Shaping a helical minibinder against ribosomal protein bL21

The starting design is a 74-residue helical minibinder that lays its first two helices across the strands and loops of bL21, a protein of the bacterial large ribosomal subunit. Every structure and outcome here is a prediction, with no binding measurements behind it.

Target: MSYAIIETGGKQYRVEVGRFYDVELLEAEPDSKLTIDKVLFANLDGDISIGQPIVDNASVEVTVLRHLKAKKVIVYKMRPKKKTRRKNGHRQPLSRIMVEAINLSGKAA

Starting design: MSEEEEEFRQFLEWAPMIGEDIAKLSDPKEREEKFKAAAKVLYRAARRQGLSTKEAKKIVKAFKKAFYESLEKQ

Here is the predicted structure of the unmutated complex.
């Protein structure tokens, strides 16, 4: 079984080829292909590579499928003595990506 | 659930899987080297996400527990 742990947008994701993931918003347009270079850990059919802190010869190829907003999160700032209290809806901007390949030193999964 | 709690639970899910995978390596020297490196990567990644030292240590502990349990089954 093959997977990698990548870092993008300051967050980490465990990814497998042929699966979708929602990650921090990427600047690329839908249907664009990107390569993610920040790989912390990779297991390609038992061949394990671990970053120090980044695996130097690793990358993950992805296709951006769409951009979306995460579920609404209500952020409460309570000022009990004021009537100007407001519910702030915040939806994190995300990109849905398809993982196409995990590459390590000329090997691919 | 808060964003930090979700991140903590994700790392707690990943850590045992990594421990089991490293324990399956047949070369004891490679296994030891990668065990040490994986513990450091997990700790640093958890701290970069804003998890506390206690949370990061729990993640590493879960990784180590899974590693040793997997070795005992071999």
């Amino acid at each position: 079984m093959s997977y990698a742990i990548i870092e993008t947008g300051g967050k980490q994701y465990r990814v497998e080829v042929g699966r979708f993931y929602d990650v921090e918003l990427l600047e690329a347009e839908p249907d664009s292909k990107l390569t993610i270079d920040k790989v912390l850990f990779a297991n390609l059919d038992g061949d394990i590579s671990i970053g120090q802190p980044i695996v130097d010869n690793a990358s993950v190829e992805v296709t951006v499928l769409r951009h979306l907003k995460a579920k609404k999160v209500i952020v409460y700032k309570m000022r009990p003595k004021k009537k100007t209290r407001r519910k702030n809806g915040h939806r994190q901007p995300l990109s849905r990506i398809m993982v196409e390949a995990i590459n390590l030193s000329g090997k691919a999964a | 659930m808060s964003e930090e709690e979700e991140e903590f639970r994700q790392f707690l899910e990943w850590a045992p899987m990594i421990g089991e995978d490293i324990a399956k390596l047949s070369d004891p020297k490679e296994r030891e080297e990668k065990f040490k490196a994986a513990a450091k990567v997990l700790y640093r990644a958890a701290r970069r996400q804003g998890l506390s030292t206690k949370e990061a240590k729990k993640i590493v502990k879960a990784f180590k527990k899974a590693f040793y349990e997997s070795l005992e089954k071999q």

On the binder's first helix, W14 lies against target I5, Q12, Y13 and R14, while D21 hydrogen-bonds to target Y3 and N43. On the second, K34, A37 and V41 gather around target I50. Mutations always refer to the binder, and each design is built on the current lead and compared with it.

1. E3N, I18N, A45M and R48M come first. E3 and R48 form salt bridges with target K11 and E7 respectively, I18 rests on target F41, and A45 grazes target L40. By the model, this design is far less likely to bind than the start. It has no dependable placement, perhaps because it gives up two charge pairs and a hydrophobic contact at once.

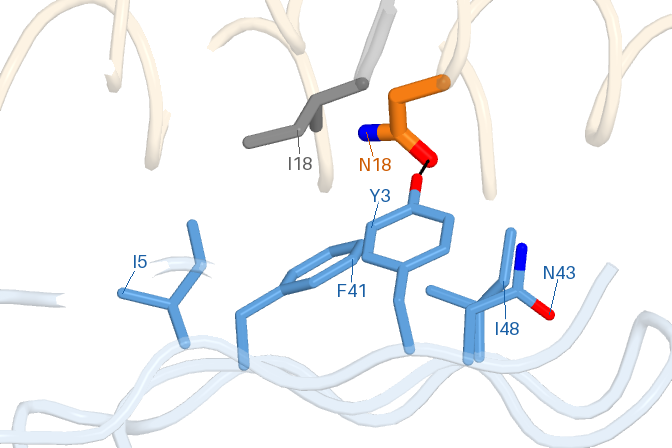
I18N near target Y3, F41 and I48, with the old side chain gray, the new one orange and target residues blue. Only one of the repeated predictions is pictured each time, with dashes for its possible hydrogen bonds; a bond that most other predictions lack is treated as absent in the text.

2. V41F enlarges a second-helix residue that touches target I50 and G51. The model finds the design more likely to bind, and it becomes the current lead. The ring reaches target I5, L40, F41 and I50, probably covering a hydrophobic patch too broad for valine. That seems to outweigh the loss of packing between binder F11 and target Q12, and between binder K34 and target I48.

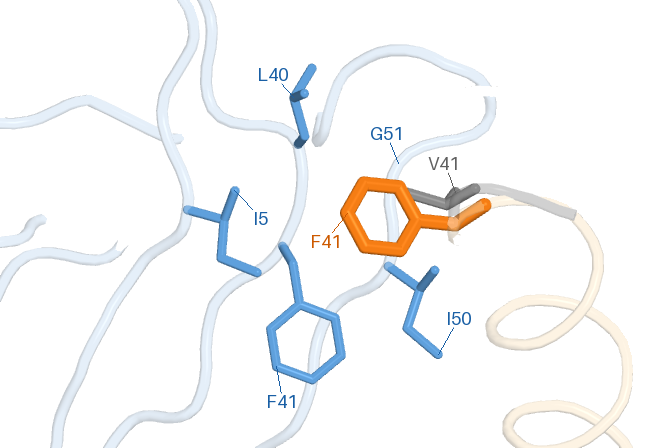
V41F among target I5, L40, F41 and I50.

3. This design combines E3F, D21A, I22P and K34Y. E3 pairs with target K11, D21 bonds to target Y3 and N43, I22 touches target I48, and K34 bonds to that residue's backbone. Predicted binding becomes far less likely, and no clear arrangement emerges. Several polar links are removed, and proline may also disrupt the first helix.

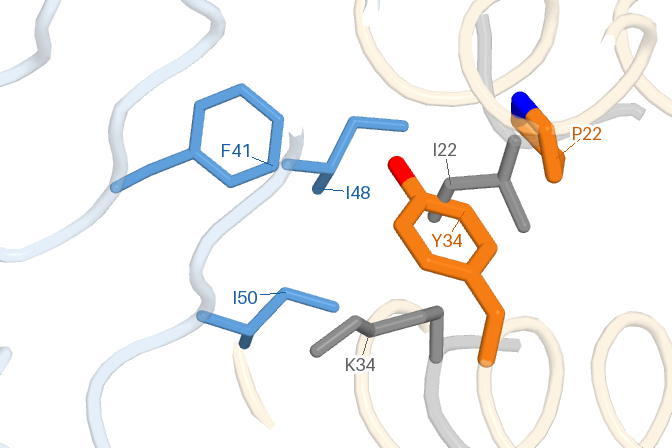
K34Y and I22P near target F41, I48 and I50.

4. R48S removes the salt bridge to target E7, while E72A changes a third-helix residue with no lasting target contact. The pair is more likely to bind, by the model, and both mutations enter the lead. S48 hydrogen-bonds to target Q12, and A72 stays clear. A short polar side chain may fit better than a long, flexible arginine, though neither mutation is tested alone.

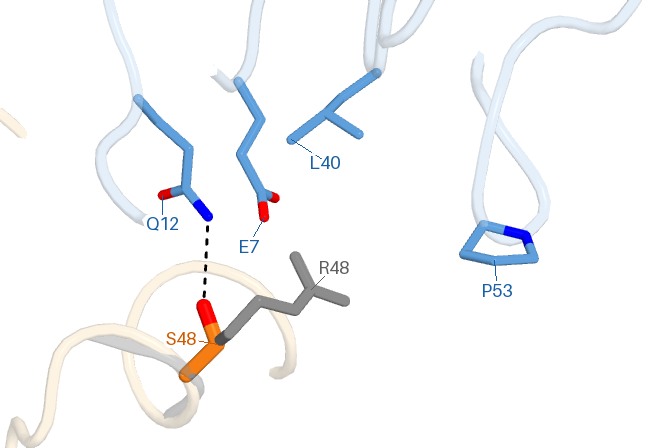
R48S near target E7 and Q12.

5. Next are I18Y, D21K, A38D and Q49H. I18 contacts target F41, D21 bonds to target Y3 and N43, A38 brushes target I50, and Q49 bonds to the backbone of target G10. The model rates this design far less likely to bind and cannot place it reliably. Reversing the charge at 21 and putting a charge beside target I50 are both plausible causes.

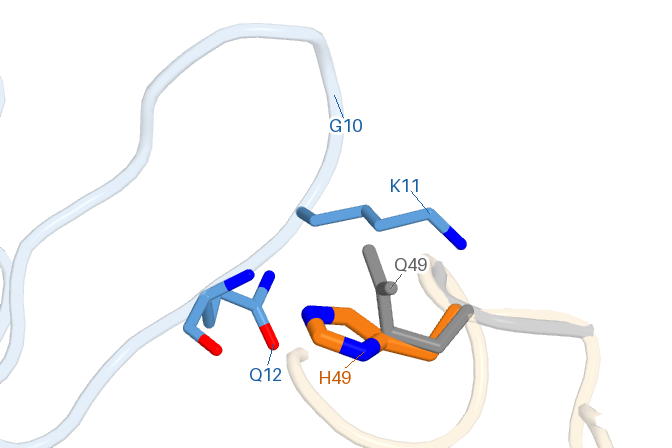
Q49H, laid onto the earlier design's pose, beside target G10, K11 and Q12.

6. F41Y adds a hydroxyl to the ring that covers target I5, L40, F41 and I50, and A45G trims a residue grazing target Q12. Binding is less likely, by the model. Y41 hydrogen-bonds to target Q12 but keeps only L40 of its hydrophobic partners, and binder Q49 stops packing against target Q12. The hydroxyl may suit this patch poorly, or glycine may loosen the helix.

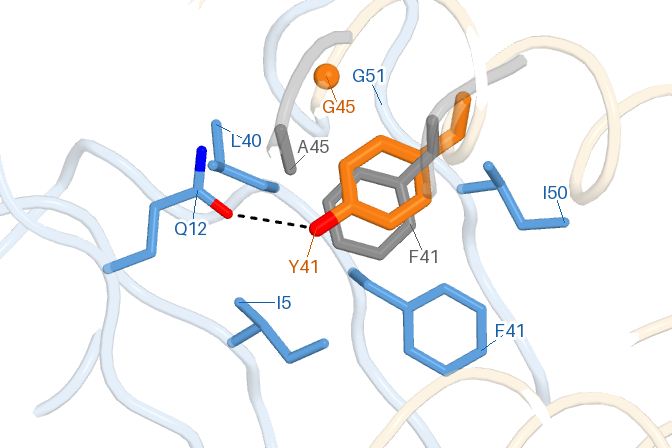
F41Y and A45G near target Q12, L40 and I50.

7. F11S, W14E, F41W and Q49S arrive together. Binder W14 and F41 each cover several target residues, including I5, while F11 skims target Q12 and Q49 rests against it. The result is far less likely to bind in the model, with no trustworthy docking. Swapping the broad tryptophan at 14 for a charge is one suspect among the four.

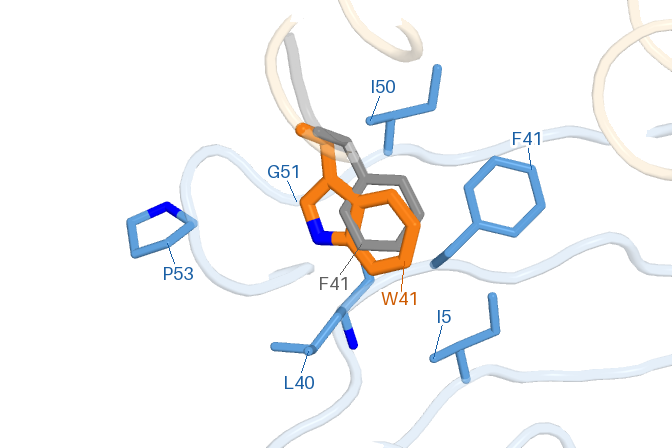
F41W near target I5, L40, F41 and I50.

8. M17I replaces a methionine lying against target R14. The predicted chance of binding is about the same, so the lead stays. I17 leans on target Y3 instead, apparently trading one contact for another of similar worth.

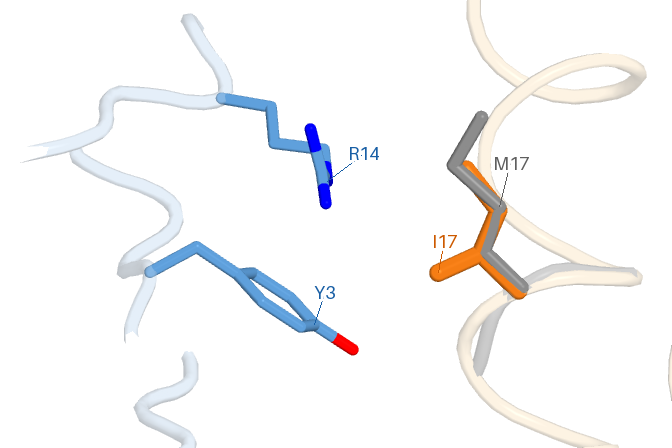
M17I with target Y3 and R14.

9. W14F shrinks the ring over target I5 and Q12 through R14, and D21N neutralizes the partner of target Y3 and N43. By the model, the design is far less likely to bind. Although both changes are conservative, it finds no convincing position, suggesting that ring size at 14, charge at 21 or both matter.

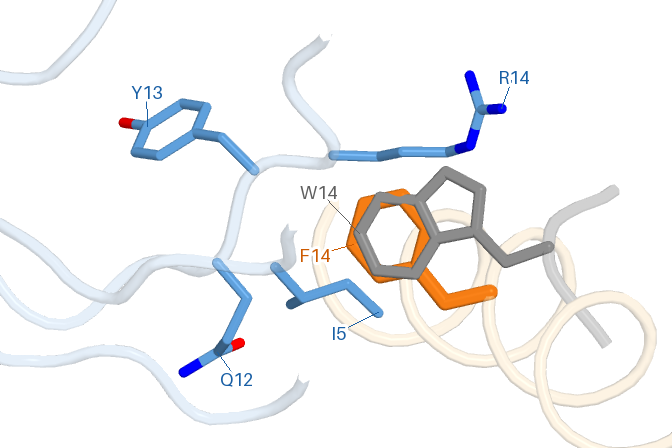
W14F beside target I5, Q12, Y13 and R14.

10. D21L puts a hydrophobic side chain where aspartate bonds to target Y3 and N43. This single mutation makes modelled binding far less likely. Leucine nestles against target Y3, F41, N43 and I48 but cannot hydrogen-bond. Binder K34 also loses its bond to target I48, and binder F41 leaves target I50. The added packing seems a poor substitute for polar links that may hold the helices in position.

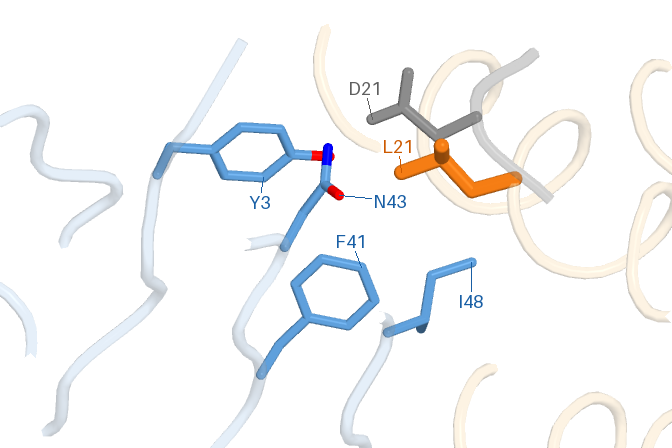
D21L among target Y3, F41, N43 and I48.

11. This design carries E6R, M17I, K36V and A37L. E6 and K36 have no persistent target contact, M17 touches target R14, and A37 touches target I50. It is more likely to bind, by the model, and all four mutations join the lead. L37 spans target I50 and Q52, I17 meets target Y3, and R6 and V36 stay off the interface. Since M17I alone changed little, leucine's longer reach is a plausible but unproven source of the gain.

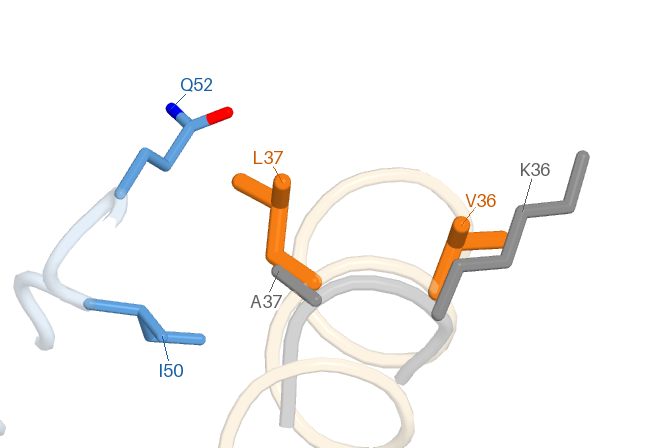
A37L and K36V, with target I50 and Q52.

12. I18M and I22F alter two first-helix isoleucines, one resting on target F41 and the other skimming target I48 and I50. The model makes binding far less likely. M18 keeps its contact and F22 presses on target F41, I48 and I50. However, binder W14 loses target Q12, I17 loses target Y3, and Q10 loses a hydrogen bond to the target Q12 backbone. The extra bulk may shift the helix.

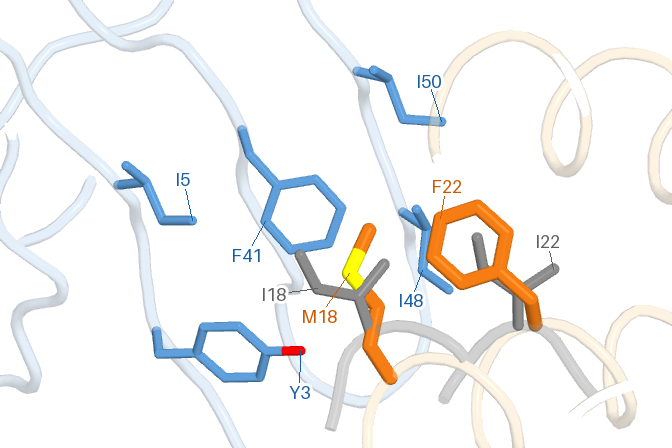
I22F and I18M near target F41, I48 and I50.

13. W14Y and I18V shrink the residues covering target I5 and Q12 through R14, and target F41, respectively. This pair is far less likely to bind, the model predicts. V18 still reaches target F41, but Y14 retains only target R14, and binder Q10 loses its bond. A single ring seems unable to span what tryptophan does.

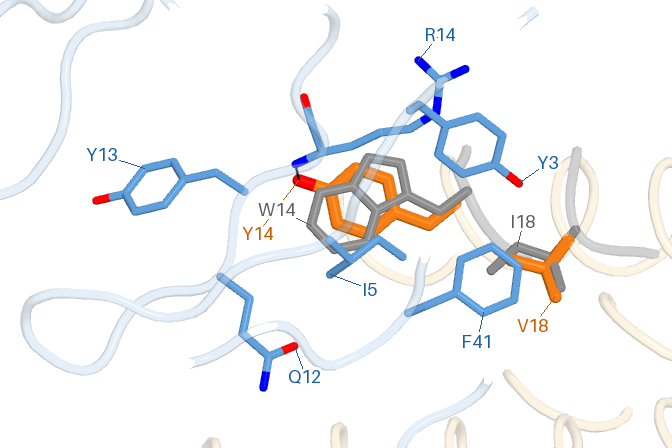
W14Y and I18V near target I5, Q12, R14 and F41.

14. L37N makes the contact with target I50 and Q52 polar, and Q49R adds charge to the partner of target G10 and Q12. By the model, the design is less likely to bind. R49 keeps those contacts and adds a hydrogen bond to target Q12, but binder S48 loses its own, and N37 touches only target I50. Reduced hydrophobic cover at 37 may contribute.

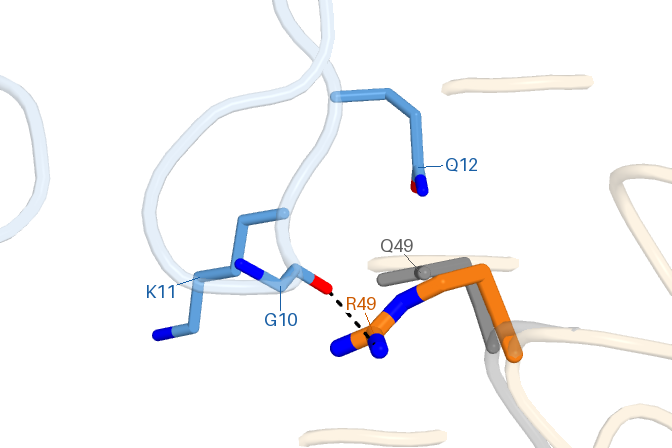
Q49R beside target G10, K11 and Q12.

15. Here the mutations are S2W, E7Q, W14Y and F41Y. S2 has no regular contact, binder E7 forms a salt bridge with target K11, and the two rings cover their patches around target I5. Predicted binding is far less likely. W2 only grazes the target, Q7 loses the bridge, and Y41 this time keeps all its partners. Y14 again retreats to target R14, now bonding to its backbone, and binder Q10 again loses its bond, which points toward position 14.

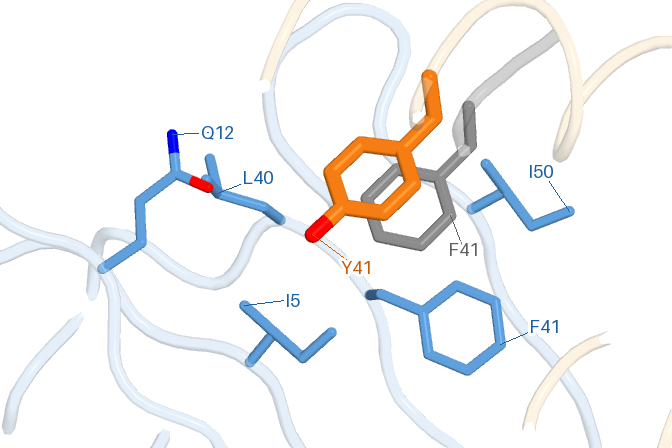
F41Y among target I5, L40, F41 and I50.

16. E7Q removes the charge facing target K11, and I17M restores methionine where isoleucine meets target Y3. The model sees binding as about equally likely, and the lead is kept. Q7 has no stable contact and M17 just brushes target R14, so neither lost interaction appears essential.

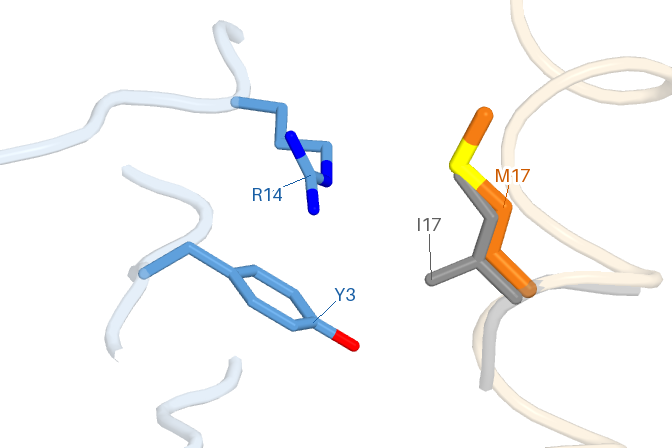
I17M with target Y3 and R14.

17. W14S, I22Y, L25Y and Q49S are combined. W14 covers target I5 and Q12 through R14, I22 and L25 lie by target I48, and Q49 bonds to the target G10 backbone. This design is far less likely to bind, by the model, and has no well-defined placement. Losing the tryptophan and crowding target I48 could each contribute.

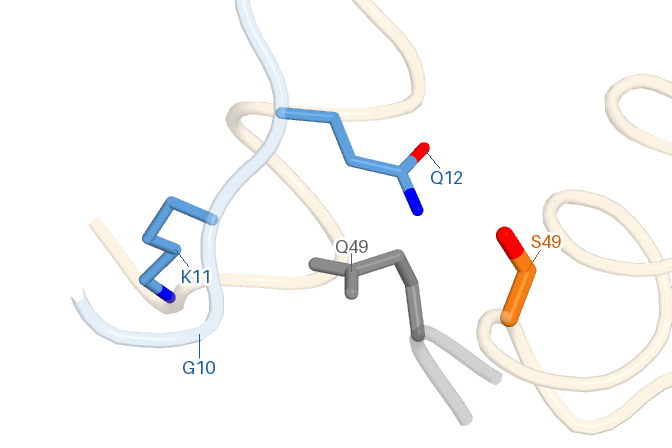
Q49S, laid onto the earlier design's pose, beside target G10, K11 and Q12.

The best overall is design 11, which carries E6R, M17I, K36V, A37L, V41F, R48S and E72A. Its interface is confidently modelled, and it is predicted to be far more likely to bind than the start.

Final design: MSEEEREFRQFLEWAPIIGEDIAKLSDPKEREEKFVLAAKFLYRAARSQGLSTKEAKKIVKAFKKAFYESLAKQ

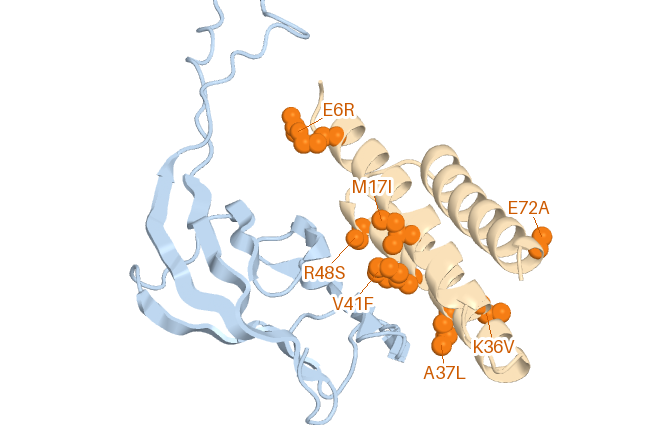
The final complex, with the target pale blue, the binder pale orange and side chains that differ from the start as orange spheres.

The predictions favor a hydrophobic core held by well-placed polar contacts. On the binder's first helix, that means tryptophan at 14 across target I5 and Q12 through R14, isoleucine at 18 on target F41, and aspartate at 21 bonding to target Y3 and N43. On the second, it means phenylalanine at 41 over target I5, L40, F41 and I50, probably helped by leucine at 37. Binder K34, S48 and Q49 supply hydrogen bonds to target I48, Q12 and G10 respectively. Position 17 accepts methionine or isoleucine, and the salt bridge from position 7 appears optional.

The clearest change to avoid is trading the hydrogen bonds at 21 for hydrophobic packing. Smaller residues at 14, bulky rings at 22 and tyrosine at 41 also appear only in designs predicted to do worse, though always alongside other mutations.